A glutamate on one of the target's helices stood out at this site, because a loop of the starting binder met it with a salt bridge, backbone hydrogen bonds and side-chain packing all at once. The target was an mRNA interferase from Cyanophyceae, and the binder was a 93-residue minibinder.

Target sequence: MMEKIGEQKMNNPKRGEVWLVQLDPTRGQEIKKTRPAVVISSNLFSSVSVRIIIPVAKWQSKFQNRPCMISIPKTDENSLDNDYAGNVLQVRSIANERFVKYLGQVSNPILEELLAGLIICIDYHVDS

Starting binder: MSEEEREEIKELLKKIAEVLKEKGIVTLDFTEGEADVVADFAEERDLTAEDVREILEEVEAGLYKGAPFRNPMQILMLLVMERARRKKEEAAQ

Predicted structure:
Amino acid sequence: MMEKIGEQKMNNPKRGEVWLVQLDPTRGQEIKKTRPAVVISSNLFSSVSVRIIIPVAKWQSKFQNRPCMISIPKTDENSLDNDYAGNVLQVRSIANERFVKYLGQVSNPILEELLAGLIICIDYHVDS
Amino acid sequence: MSEEEREEIKELLKKIAEVLKEKGIVTLDFTEGEADVVADFAEERDLTAEDVREILEEVEAGLYKGAPFRNPMQILMLLVMERARRKKEEAAQ
Repeated sequence: MMEKIGEQKMNNPKRGEVWLVQLDPTRGQEIKKTRPAVVISSNLFSSVSVRIIIPVAKWQSKFQNRPCMISIPKTDENSLDNDYAGNVLQVRSIANERFVKYLGQVSNPILEELLAGLIICIDYHVDS
Repeated sequence: MSEEEREEIKELLKKIAEVLKEKGIVTLDFTEGEADVVADFAEERDLTAEDVREILEEVEAGLYKGAPFRNPMQILMLLVMERARRKKEEAAQ
């Protein structure tokens, strides 16, 4: 199996960053599957070789009223090629080796919305 | 809940969103469709119009201490969750 060429380049994805990630097995799939995702895991755990991410899907108007679909417009800062939605129901842990290319960052309000969406979707009790 | 109380809840949620925007806590408008979602969310948690009015009063008084967002919907849903939790704790005492 081919390992990623840049493994020795010390991918160190940080919270709030947008990356292209490889989500499907490379051997079991004929189609290369890279998708943008937002890193949400705490930088406290950066020495661990996994990250918690929220993948994105192309924005559709039907997502407007879905609290688990957070709009992420394309910006110069995130280098996305379209407007997207962060699908918090698709939250996953992925190995650092699945991170293919750094694209940029989301704004802090977007990161906070993603986190709020996750809290809502898991029905966690929040004290203020 | 009655249709009248549901509409009252939606109007209160819209007022809360307006206050959040006036205070610079959110930047996007709160839509009718989003108001329906949050009203359903509040009903599912047994909140009344009086409960939502209390949320409005707290926000007007500057008691929101959370992070700013763009969209009011998620903040409103978090505030509903917090109010519902307090209501259950009050009833259990």

All structures and outcomes here were computed by prediction, and none was measured in an assay.

That glutamate was target E113, and the binder loop carried F69, R70 and N71. Next to it, the binder's helix 4 laid M73, Q74, M77, L78 and M81 across a largely nonpolar patch formed by target P67, I70, A116 and I120. Binder helix 2 ran from target Q64 and N65 to D123. Each mutant was built on the current lead, meaning the best design up to that point, and compared with it.

The short version for E34K with A67R was likely worse binding. Binder E34, in helix 2, had hydrogen-bonded to target Q64 and N65, whereas lysine only grazed them. The new loop arginine gained a salt bridge to target E112, but binder N71 lost its backbone bond to target E113, and binder Q74 traded its bond to target P67 for one to E113. The losses may have outweighed the salt bridge, though neither mutation was tested alone.

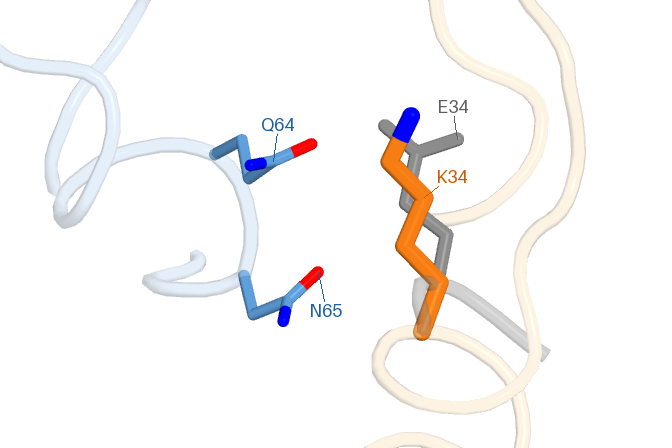
E34K beside target Q64 and N65, with the old side chain gray, the new one orange and target residues blue, as in all the close-ups. These views use one predicted model apiece and draw its polar contacts as dashes; the text follows the consensus of the predictions, so the two can differ.

For G33L with Q74K, the model expected binding to fall sharply. Binder G33 had sat in helix 2 just within reach of target N65, while Q74 had bonded to the backbone of target P67 and packed against I70, A116 and I120. The mutant could not be placed reliably on the target. Added bulk at 33 or a charge buried at 74 could each have been responsible.

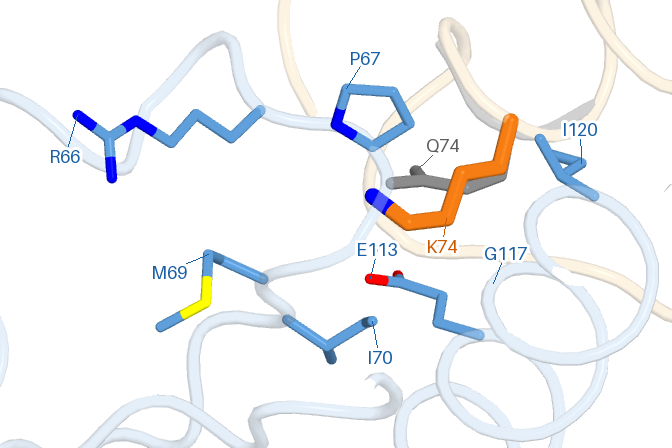
Q74K among target P67, I70, E113, G117 and I120.

Together, R45E and R70K made the binder much worse at binding in the prediction. Binder R45, in helix 2, had formed a salt bridge with target D123, so glutamate there would put acid opposite acid. Binder R70 had bonded to target S71, packed on I110 and paired with E113. No dependable complex emerged, leaving the effects of the two mutations unresolved.

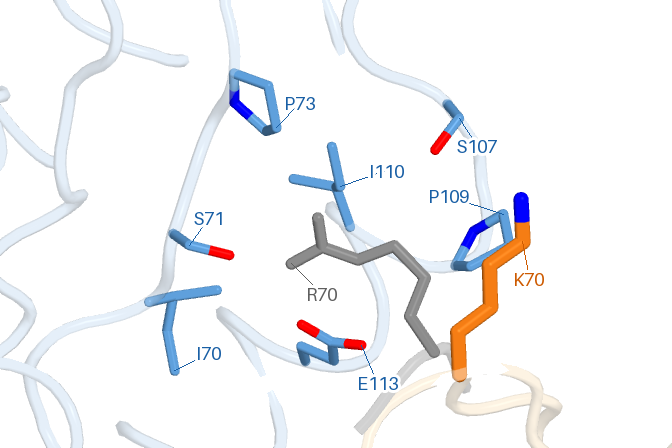
R70K laid onto the earlier design's pose, near target S71, I110 and E113.

It seemed from the model that the F41W and R70K variant bound far less strongly than the current lead. Tryptophan in helix 2 packed on target I120 as phenylalanine had. Lysine, however, kept only the backbone bond to target E113, giving up the salt bridge, the bonds to S71 and the packing on I110. This suggested that positive charge could not replace arginine's reach and branched hydrogen-bonding tip, although a cost from tryptophan remained possible.

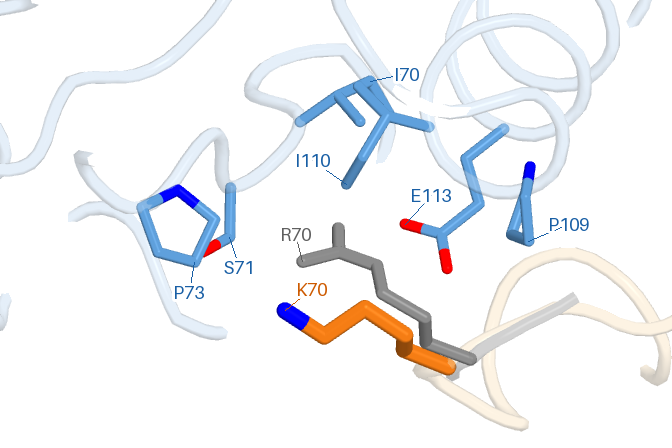
R70K with target I70, S71, I110 and E113.

Predicted affinity after L78T turned out much lower. Binder L78, in helix 4, had rested on target A116 and I120, and with threonine the model found no convincing arrangement. Threonine is shorter, more polar and less suited to a helix, so it probably covered that greasy surface poorly.

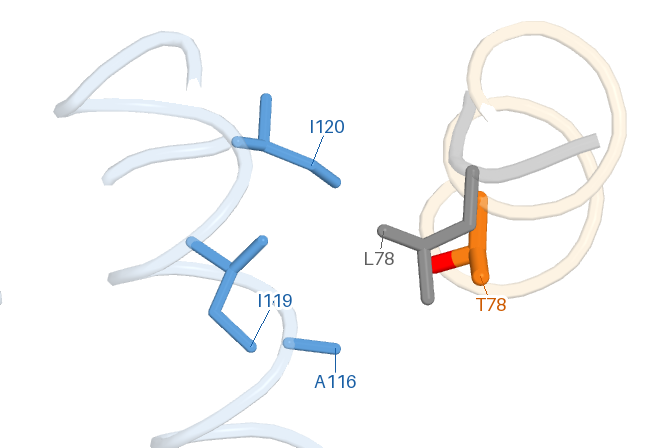
L78T facing target A116, I119 and I120.

The computed effect of R70Y on binding was about nil. Tyrosine gave up arginine's bonds to target S71 and its salt bridge to E113, but kept the backbone bond to E113, packed on P109 and I110, and hydrogen-bonded to S107. Ring packing plus a new polar partner apparently made up the difference. The starting design remained the current lead.

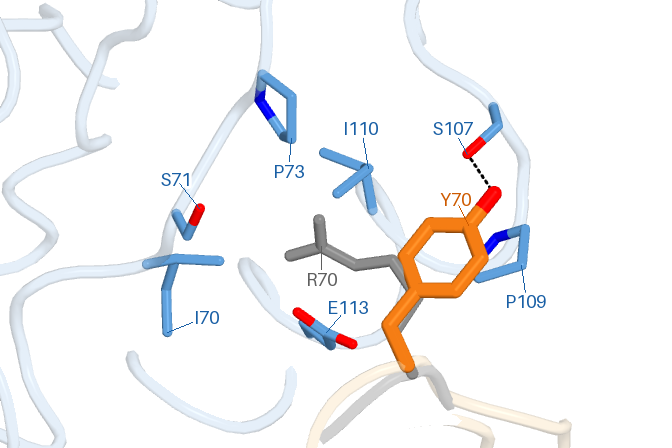
R70Y near target S71, S107, P109, I110 and E113.

For G33Y, the short version was likely much worse binding. Glycine had only brushed target N65, and tyrosine left the binder without a credible docked position. Since the earlier leucine mutant had gone the same way, there was probably little room for a large side chain here, either against the target or within the binder.

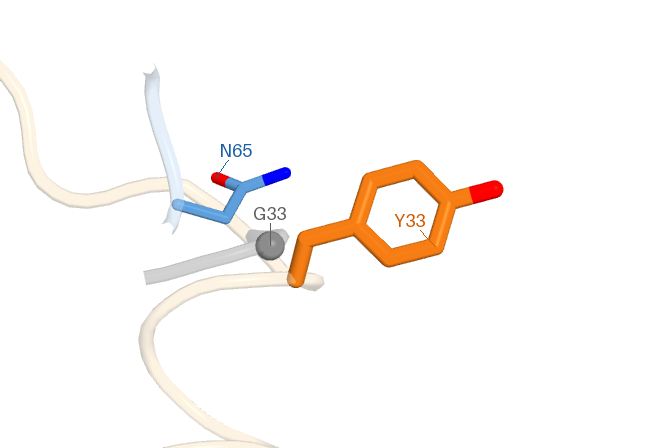
G33Y next to target N65.

With L78F, the model expected a steep drop in binding. Phenylalanine preserved the hydrophobic character of the leucine that had packed on target A116 and I120, yet gave no reliable complex. Taken with threonine, this suggested that shape mattered at binder position 78, with a rigid ring fitting no better than a short branch.

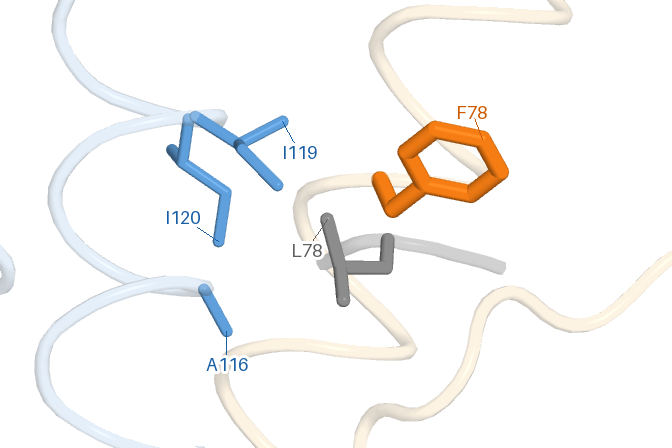
L78F opposite target A116, I119 and I120.

Q74Y made the binder bind better, according to the prediction. Tyrosine kept a hydrogen bond to the backbone of target P67 and packed on P67, I70, E113, A116 and G117, though no longer on I120. Glycine leaves a hollow on a helix surface, and the ring plausibly filled the one at G117 better than glutamine had. Binder V37 also reached target P67, while binder E34 lost its bonds to target Q64 and N65. This mutant became the current lead.

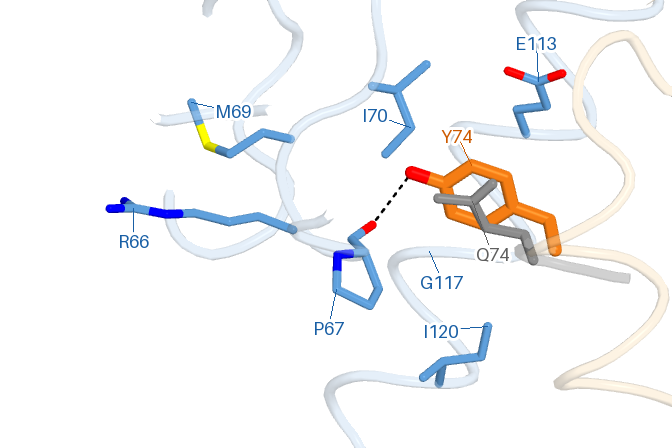
Q74Y among target P67, I70, E113 and G117.

The M73Q variant seemed, in the model, to bind less strongly than the current lead. At this helix 4 position, methionine and glutamine alike made only glancing contact with target P67, and binder E82 even gained hydrogen bonds to target S128. The contacts did not explain the decline, and methionine stayed.

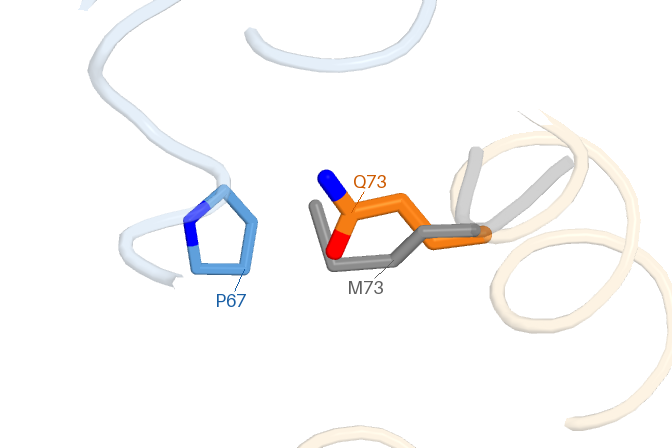
M73Q beside target P67.

Modelled affinity following L78E came out far lower. Leucine's packing on target A116 and I120 gave way to a complex the model could not settle on. A carboxylate pressed against nonpolar residues would lose water without gaining a partner, which fitted the view that this spot needed both leucine's shape and its hydrophobicity.

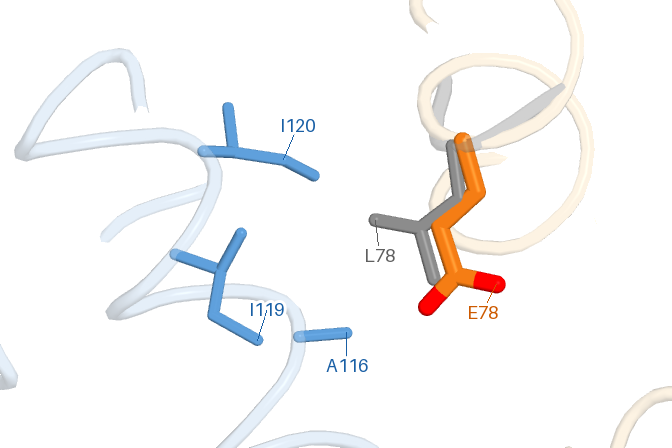
L78E facing target A116, I119 and I120.

E34D had essentially no predicted effect on binding. In the current lead, binder E34 only skimmed target N65, and the shorter aspartate hydrogen-bonded to it, as did binder T31. These bonds brought no clear benefit, perhaps because water competes well for polar groups at the edge of an interface. The mutation was not kept.

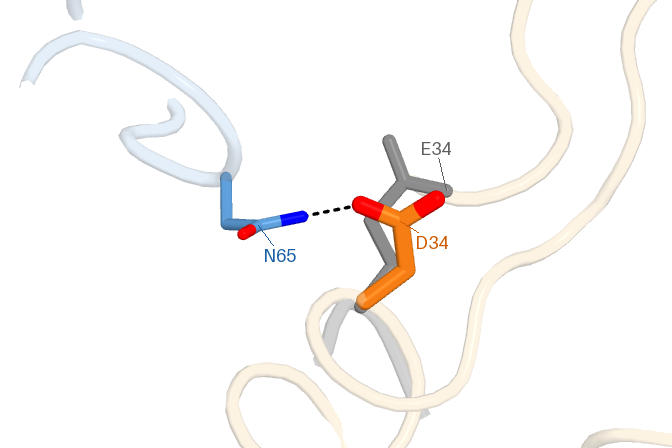
E34D next to target N65.

In short, I25Y with E34Q likely gave better binding. Binder position 25, in a loop, had no lasting target contact with either side chain. Glutamine at 34 replaced a faint touch on target N65 with a hydrogen bond to the backbone of Q64. A neutral amide can donate such a bond where a carboxylate cannot, but an indirect contribution from Y25 could not be excluded. Both mutations entered the current lead.

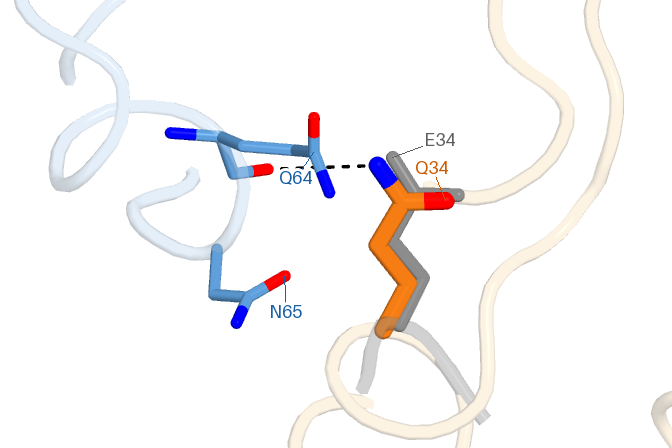
E34Q with target Q64 and N65.

For R70L, the model expected binding to fall a long way. Leucine packed on target P109 and I110 and retained the backbone bond to E113, but lost the salt bridge and the hydrogen bonding to S71. Binder Q34 also let go of target Q64. Tyrosine had packed on the same residues at no cost in an earlier background, so the position probably needed a large side chain that also secured a polar partner, which neither leucine nor lysine had done.

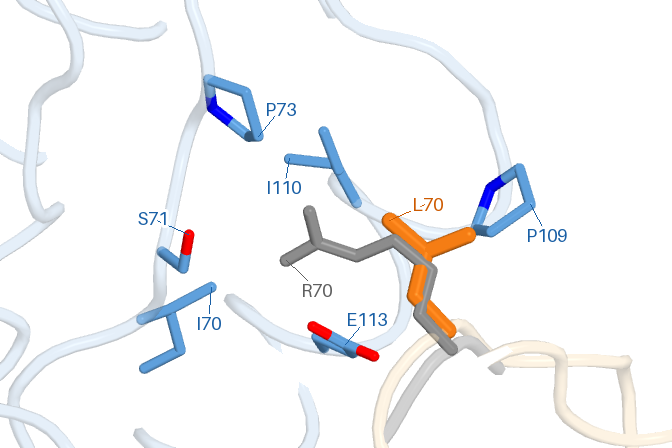
R70L near target S71, P109, I110 and E113.

T31A with V37L left the binder a worse one by prediction. Binder T31, in a loop, had lightly touched target N65, and alanine made no steady contact. In helix 2, V37 had packed on target N65 and P67, whereas leucine met only P67. Binder E89 also came near target D127, a like charge. Weaker coverage of N65 or that repulsion might explain the result, which could not be assigned to either mutation.

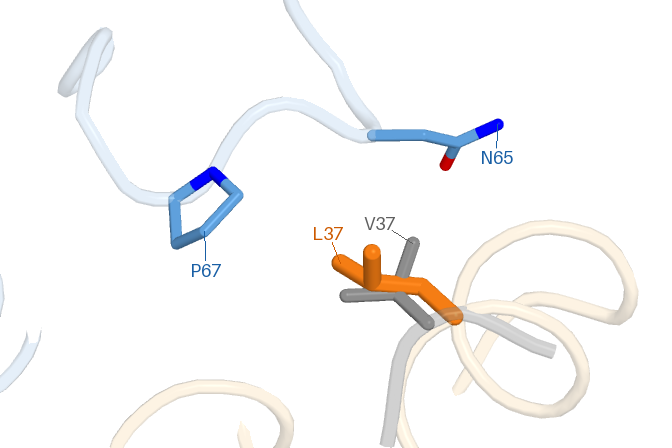
V37L beside target N65 and P67.

The F69M variant appeared to bind more strongly than the current lead in the model. Methionine in the binder loop packed on target E112, E113 and A116, just as phenylalanine had. The gain showed up nearby, where binder L78 and M81 now reached target I119. A slimmer, more flexible side chain may have let helix 4 settle closer. F69M was carried forward.

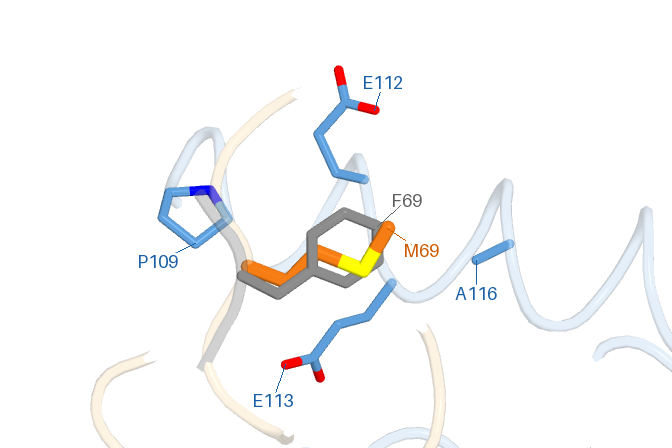
F69M against target P109, E112, E113 and A116.

Computed affinity after Q34N was about unchanged. Asparagine kept the bond to the backbone of target Q64 and added hydrogen bonds to N65. As with aspartate, extra bonding to N65 brought no evident reward, and either amide seemed adequate here. The current lead kept glutamine.

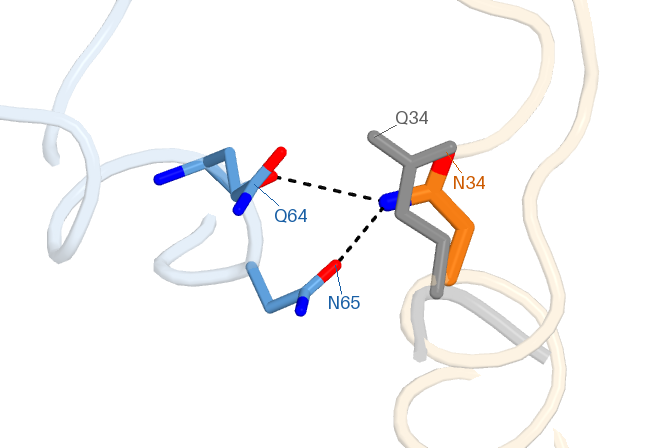
Q34N with target Q64 and N65.

The predicted effect of Y74F was roughly neutral. Removing the hydroxyl removed the hydrogen bond to the backbone of target P67, but the ring still packed on P67, I70, E113, A116 and G117. This implied that tyrosine's advantage over glutamine had come mainly from the ring. Tyrosine was retained.

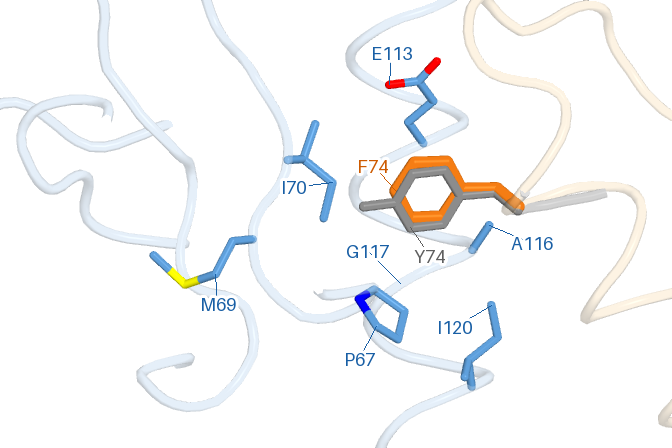
Y74F among target P67, I70, E113, A116 and G117.

The short version for E82N was likely no change in binding. In helix 4 of the current lead, E82 only grazed target S128, and asparagine brushed H125 and V126 instead, while binder M81 lost touch with target I119. Neither side chain engaged that target loop firmly, which may be why the swap mattered little. It was not adopted.

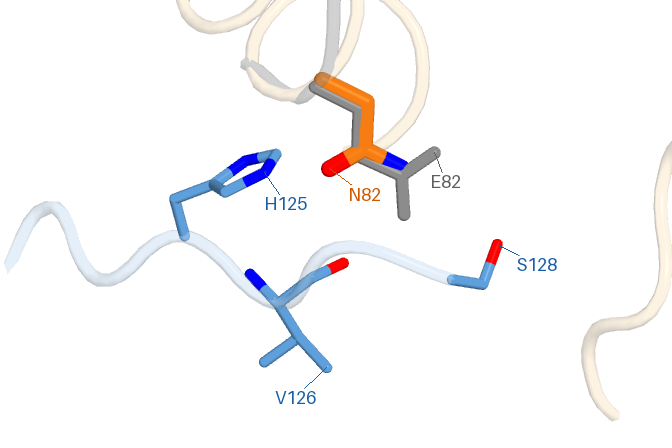
E82N near target H125, V126 and S128.

The best design overall carried I25Y, E34Q, F69M and Q74Y. It had a confidently modelled interface and was predicted to bind far better than the start.

Final binder: MSEEEREEIKELLKKIAEVLKEKGYVTLDFTEGQADVVADFAEERDLTAEDVREILEEVEAGLYKGAPMRNPMYILMLLVMERARRKKEEAAQ

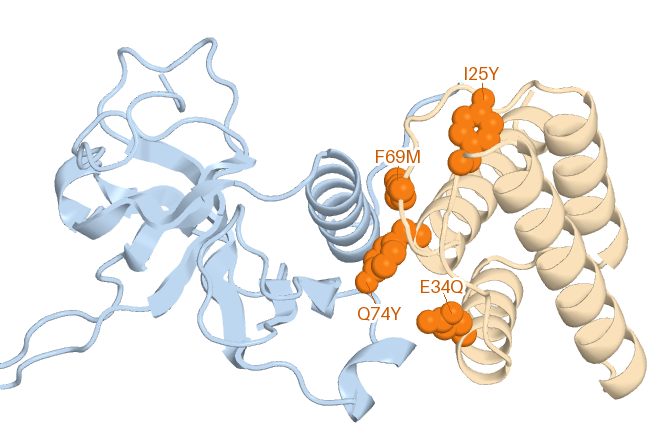
The whole final complex, with the target pale blue, the binder pale orange and the side chains that differ from the start as orange spheres.

For this target, the predictions favored a closely fitted nonpolar core. Binder position 74 wanted an aromatic ring, tyrosine or phenylalanine, lying between target P67, I70 and G117. Position 78 wanted leucine against target A116, I119 and I120, and flexible methionine did better than phenylalanine at 69. Methionine also beat glutamine at 73. Binder M77 and M81 completed the patch but were never varied.

Around that core, the predictions favored arginine at binder position 70, engaging target S71 and E113, with tyrosine an alternative in the starting background. An amide at 34 facing target Q64 suited the rim, though its gain was seen only alongside I25Y. Binder V37, F41 and the R45 salt bridge to target D123 were worth keeping, with the caveat that they were changed only in double mutants.

The changes to avoid, on these predictions, were bulk at binder position 33, a short polar, aromatic or acidic residue at 78, and leucine or probably lysine at 70. Extra hydrogen bonds to target N65 earned little next to better packing in the middle of the site.